# Editing a minibinder against an archaeal Lrp/AsnC domain

The target is an Lrp/AsnC ligand binding domain-containing protein from unclassified Theionarchaea.

Target sequence: MTANFVIPQDVQRFFVLVDVEPGQEDAVMERLTQFPETKEIHLIAGKHDILLCIDIEKKILEESLEKGLKFIKGKIRPLSGVRDTDTLTVGKTFIRKAP

Starting binder: SLEADRYVKEQAKALRRLLNNFLKNIGKYEDKEEEKVYRQFVELGFEYFFEEVEKRLMPELKEKTRKKYEELKKAYEKAKEEIKKHQ

All structures and binding effects described here are predicted by computation, and none has been measured in a laboratory.

## Helix 2 against the target's helical surface and strand

The first variant, Phe41Tyr, is a poorer predicted binder than the starting design, our incumbent. Phe41, on the binder's second helix, rests against target Leu61, Leu65 and Thr89. With tyrosine, the model cannot place the binder reliably, so there are no new contacts to inspect. The added hydroxyl may be hard to accommodate among the leucines, where it would shed water without an obvious partner.

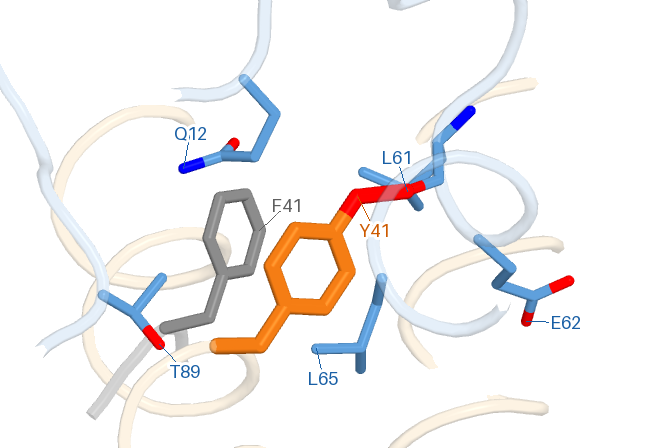
Phe41Tyr near target Leu61, Leu65 and Thr89, with the old side chain gray, the new one orange and target residues blue. Here and below, any dashes link polar atoms that lie close in one sampled model; the text counts only contacts that most of the models share.

With Glu33Trp, predicted binding is weaker. Binder Glu33, early in the same helix, forms a salt bridge with target Arg77, lies along the strand from Thr85 to Thr87, and hydrogen-bonds to both threonines, including the backbone of Thr87. The variant has no dependable pose. A bulky, neutral indole is unlikely to reproduce that polar network.

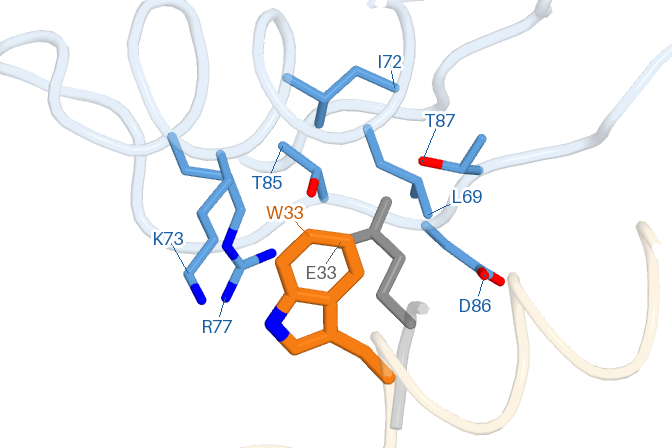
Glu33Trp with target Arg77, Thr85, Asp86 and Thr87.

For Glu33Gln, the predicted effect is also negative, and the docking is again uncertain. Glutamine keeps glutamate's length and can still hydrogen-bond, but it loses the charge and trades an acceptor for a donor. That suggests the carboxylate itself matters, both for target Arg77 and for the threonines.

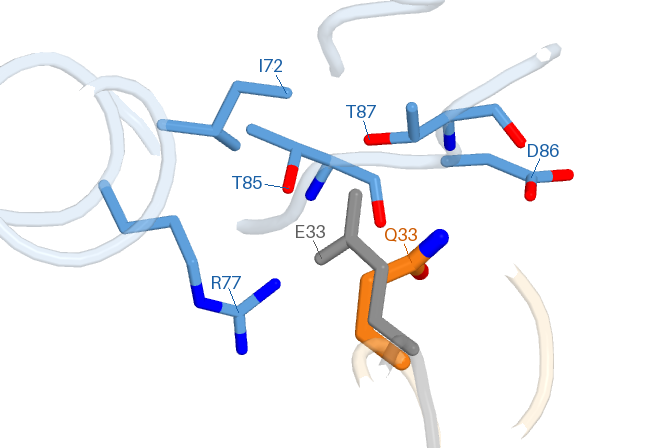
Glu33Gln beside target Arg77 and the Thr85 to Thr87 stretch.

Next door, Glu34Gly lowers predicted affinity. The binder's glutamate leans on target Leu69, and without it no clear binding arrangement emerges. Glycine removes the whole side chain, charge included, and tends to loosen a helix. Any of these could contribute.

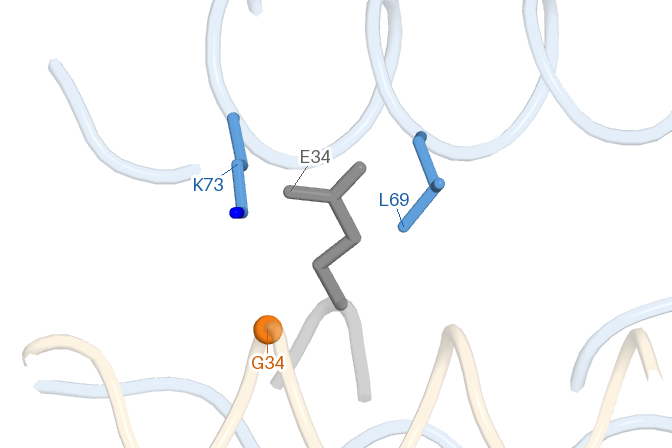
Glu34Gly with target Leu69 and Lys73.

Glu34Phe is less likely to bind, by the model. A ring might seem a natural partner for target Leu69, yet the complex is too uncertain to yield contacts. Both replacements discard an acid near target Lys73, so charge may count for more here than nonpolar surface.

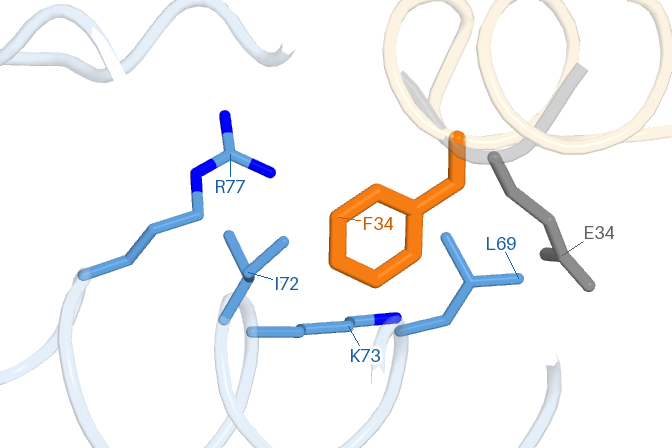
Glu34Phe near target Leu69, Ile72, Lys73 and Arg77.

Predicted affinity falls with Lys36His. In the incumbent, binder Lys36 makes a salt bridge to Asp86 on the target's strand, whereas the variant finds no settled position. Histidine is shorter and mostly uncharged at neutral pH, so it probably cannot maintain that pairing.

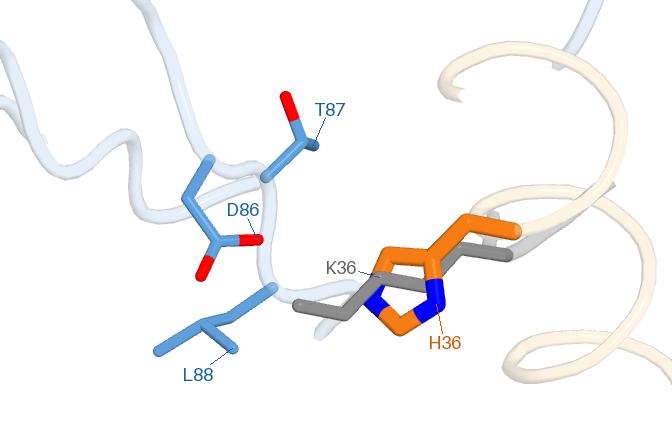
Lys36His opposite target Asp86, Thr87 and Leu88.

Lys36Tyr likewise gives a poorer predicted binder, again without a trustworthy pose. Tyrosine has more reach than histidine and can donate a hydrogen bond, but offers no positive charge. The simplest reading of both edits is that target Asp86 favors a flexible, cationic partner.

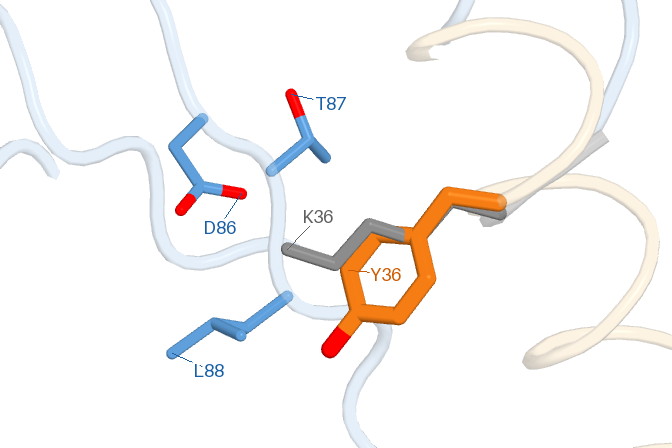
Lys36Tyr alongside target Asp86, Thr87 and Leu88.

Back at binder position 41, Phe41Leu weakens predicted binding. The model cannot say how this variant sits. Leucine is still hydrophobic, but may be too small to span target Leu61, Leu65 and Thr89 as the ring does. Taken with the tyrosine result, this points to a site sensitive to both shape and polarity.

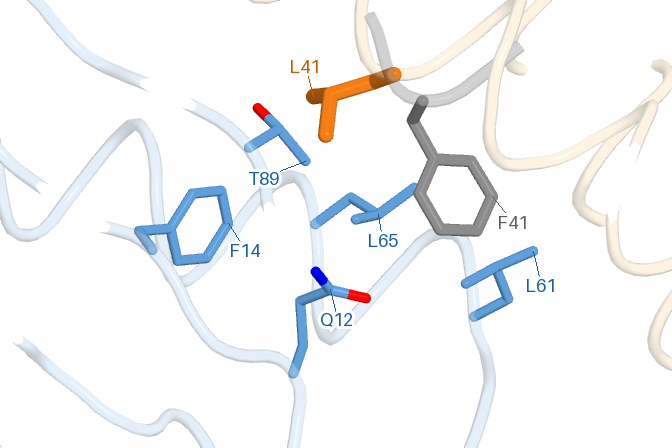
Phe41Leu among target Gln12, Phe14, Leu61, Leu65 and Thr89.

The predicted effect of Glu33Tyr is negative, and the binder's placement is unresolved. A phenolic hydroxyl could in principle hydrogen-bond to a target threonine, but cannot replace the salt bridge to target Arg77. Tryptophan, glutamine and tyrosine differ widely in shape, and their shared lack of negative charge is the likeliest explanation.

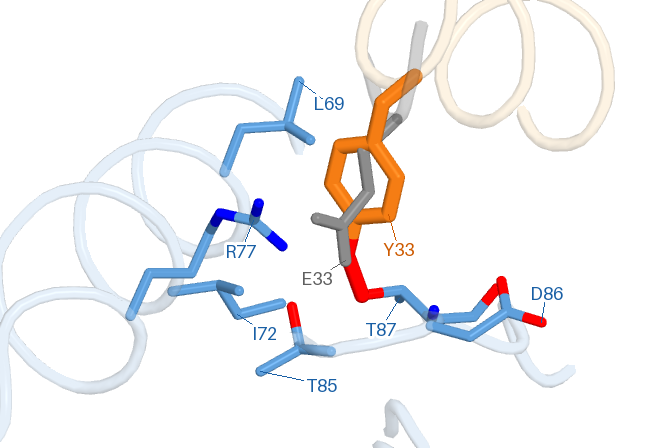
Glu33Tyr facing target Arg77, Thr85, Asp86 and Thr87.

Glu34Asp leaves predicted binding about the same. The shorter acid gives up target Leu69 and instead touches target Lys73, forming a salt bridge. Elsewhere, binder Lys36 gains a hydrogen bond to the target's Thr87 backbone and binder Leu44 settles against target Thr89, while binder Glu33 loses its close fit against target Thr85. Among the replacements here, only the acid holds level, which supports the argument from charge. The starting design remains the incumbent.

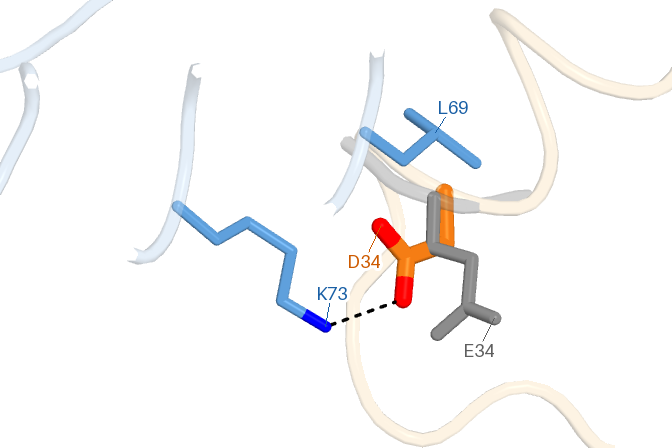
Glu34Asp beside target Leu69 and Lys73.

## Helix 2 beside the target's Gly91 loop

Leu44Phe makes no appreciable difference to predicted affinity. Binder Leu44 only grazes target Thr89 and Gly91, and phenylalanine makes no consistent contact at all. There seems to be little to lose at this position, and no pocket that the larger ring can use.

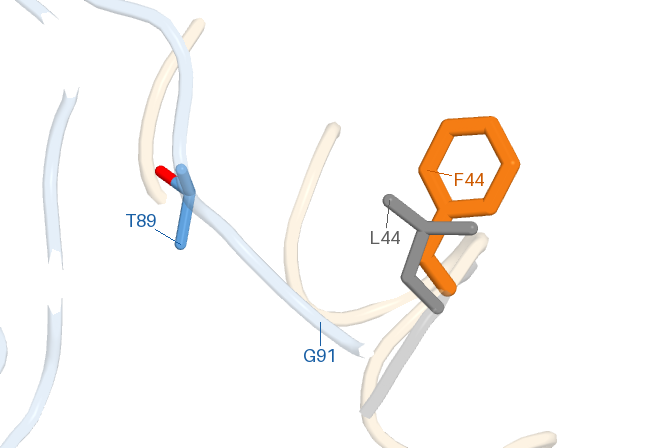
Leu44Phe near target Thr89 and Gly91.

A turn farther along, Tyr48Trp is also neutral in the prediction. Both binder side chains lie against target Gly91 and Lys92. This loop apparently accepts either aromatic ring without rewarding the extra area, and neither this edit nor the previous one is kept.

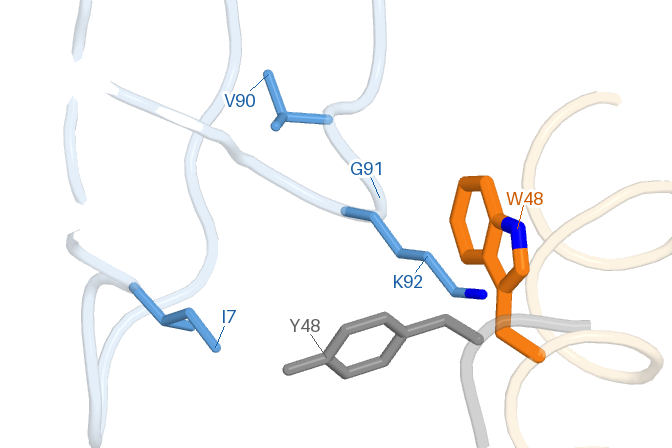
Tyr48Trp with target Ile7, Val90, Gly91 and Lys92.

## The target's surface around Leu65 and Leu69

With Tyr38Arg, predicted binding is far stronger. Binder Tyr38, on helix 2, covers target Leu65 and Leu69. Arginine keeps both contacts and adds a salt bridge to target Glu66. It plausibly suits this spot because its hydrocarbon stem can lie across the leucines while its charged tip reaches the neighboring acid.

The rest of the interface adjusts too. Binder Phe41 picks up target Phe14 and Ser64, and binder Leu44 closes on target Thr89. Meanwhile, binder Asp31 loses its salt bridge to target Lys73, and binder Tyr48 leaves target Gly91 and Lys92. The gain may therefore reflect altered seating as well as the new ion pair. This variant becomes the incumbent, and Arg38 is carried forward.

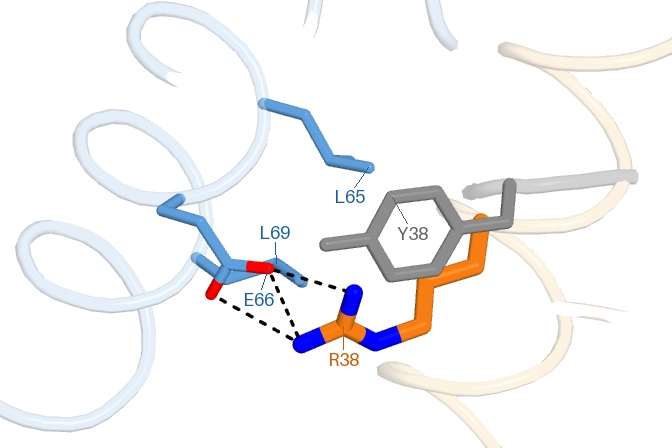
Tyr38Arg against target Leu65, Glu66 and Leu69.

## Helix 1 and the loop before helix 2

Ala12Met, in the binder's first helix, is about as likely to bind as the new incumbent, by the model. Neither alanine nor methionine has a lasting contact with the target. Binder Tyr48 returns to target Gly91 and Lys92 and hydrogen-bonds to the latter's backbone, but this brings no evident benefit, and the edit is dropped.

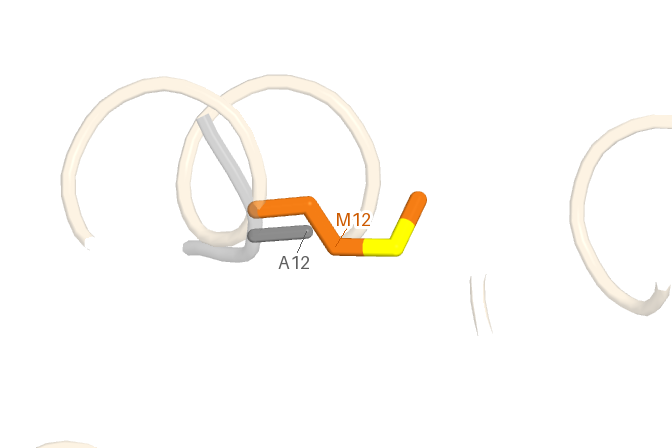
Ala12Met, with no target residue near enough to be drawn.

Asp31Gln lowers predicted affinity. From the binder's loop, Asp31 forms a salt bridge with target Arg77, whereas glutamine merely brushes target Lys73. Binder Tyr48 gains contacts with target Ile7 and Gly91 and a hydrogen bond to the Lys92 backbone, but these evidently do not compensate. As at binder positions 33 and 34, removing an acid near these basic target residues appears costly.

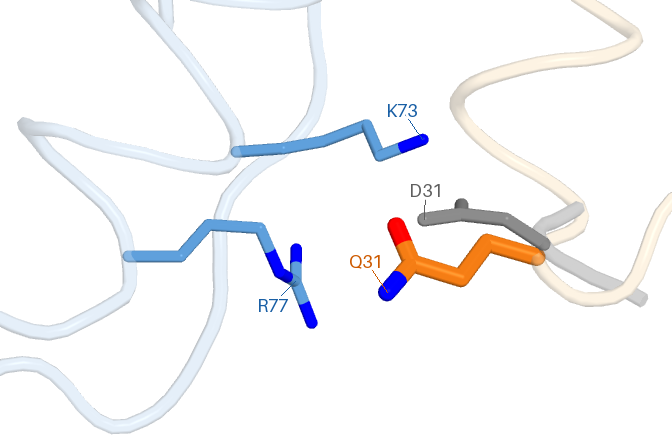
Asp31Gln near target Lys73 and Arg77.

## Around target Thr89 and Leu61

Gln40Arg is a poorer predicted binder than the incumbent. Binder Gln40, on helix 2, sits against target Thr89 and hydrogen-bonds to both its side chain and its backbone. Arginine makes only glancing contact there. Binder Leu18 also loses target Leu61, and binder Phe41 loses target Phe14 and Ser64. An amide can both donate and accept hydrogen bonds, so the longer, donor-only arginine is probably a poor match for this strand.

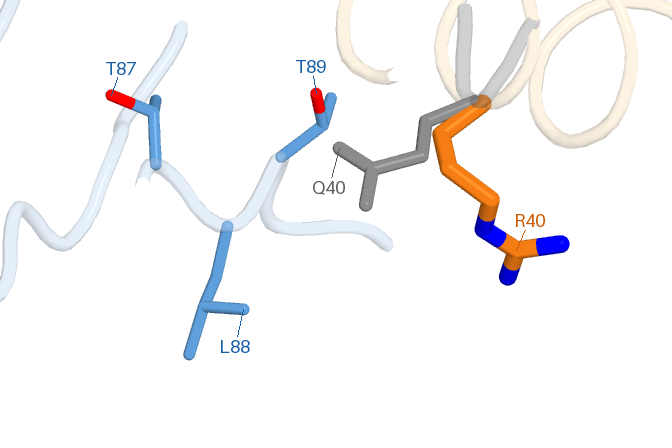
Gln40Arg beside target Thr87, Leu88 and Thr89.

With Gln40Met, predicted binding is far weaker, and no credible pose remains. Methionine is close to glutamine in size but cannot reproduce its hydrogen bonds to target Thr89. Both edits suggest that this position depends on a well-placed amide, and that filling the space is insufficient.

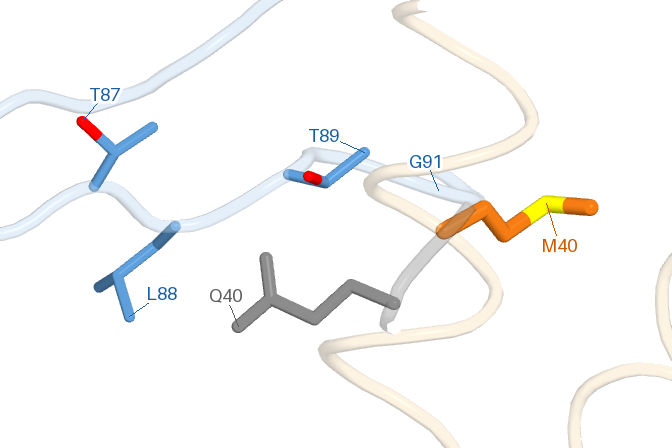
Gln40Met laid onto the earlier design's pose, with target Thr87, Leu88, Thr89 and Gly91.

Gly45Asn raises predicted affinity. Binder Gly45, on helix 2, has no persistent target contact, and asparagine only just reaches target Lys58 and Leu61. Elsewhere, binder Lys36 gains a hydrogen bond to the target's Thr87 backbone, while binder Val37 meets target Phe14 and hydrogen-bonds through its own backbone to target Thr89. Binder Leu18 loses target Leu61, and binder Phe41 loses target Phe14 and Ser64.

Asparagine's own faint contacts do not explain the gain. Replacing glycine may steady the helix or shift it toward the strand, but that is conjecture. The edit is kept alongside Arg38.

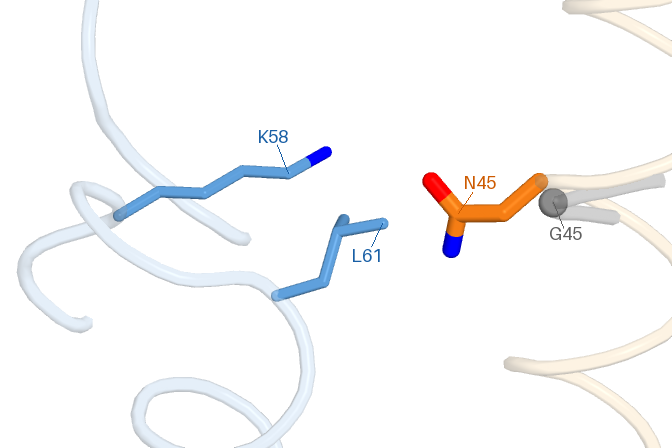
Gly45Asn near target Lys58 and Leu61.

## The assembled interface

The best design of the run carries Tyr38Arg and Gly45Asn. It is a far better predicted binder than the starting design, and the model is confident in its interface.

Final binder: SLEADRYVKEQAKALRRLLNNFLKNIGKYEDKEEEKVRRQFVELNFEYFFEEVEKRLMPELKEKTRKKYEELKKAYEKAKEEIKKHQ

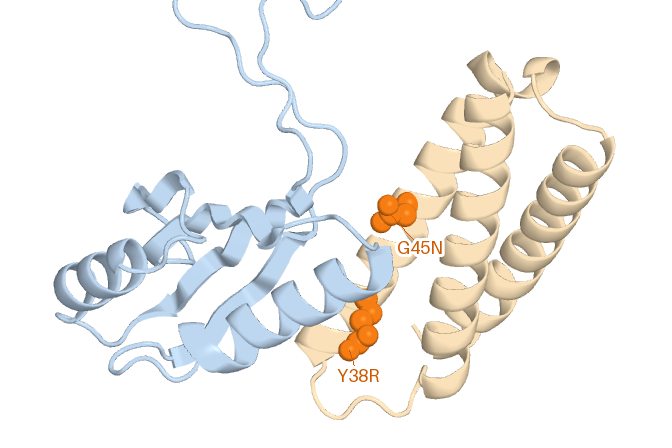
The whole final complex, with the target pale blue, the binder pale orange and the side chains that differ from the start as orange spheres.

## What this target wants from a binder

The predictions favor a helix that covers the target's leucines while making polar contacts along its Thr85 to Thr89 strand. At the hydrophobic center, they favor phenylalanine at binder position 41, against target Leu61, Leu65 and Thr89, over tyrosine or leucine. At binder position 38, arginine is strongly preferred to tyrosine, covering target Leu65 and Leu69 while pairing with Glu66.

Facing target Lys73 and Arg77, the model prefers acids on the binder: aspartate at 31, glutamate at 33, and either at 34. Along the strand, it favors binder Lys36 for target Asp86 and binder Gln40 for target Thr89. Asparagine is preferred to glycine at binder position 45, for reasons that remain unclear.

Binder Leu15, Leu18 and Val37 add packing in the modelled complex, and binder Glu51 pairs with target Lys92, but these positions are untested. Larger side chains at binder positions 12, 44 and 48 bring no predicted gain. The main things to avoid, on these predictions, are neutralizing the binder's charges at 31, 33, 34 and 36, giving up the amide at 40, and altering the ring at 41.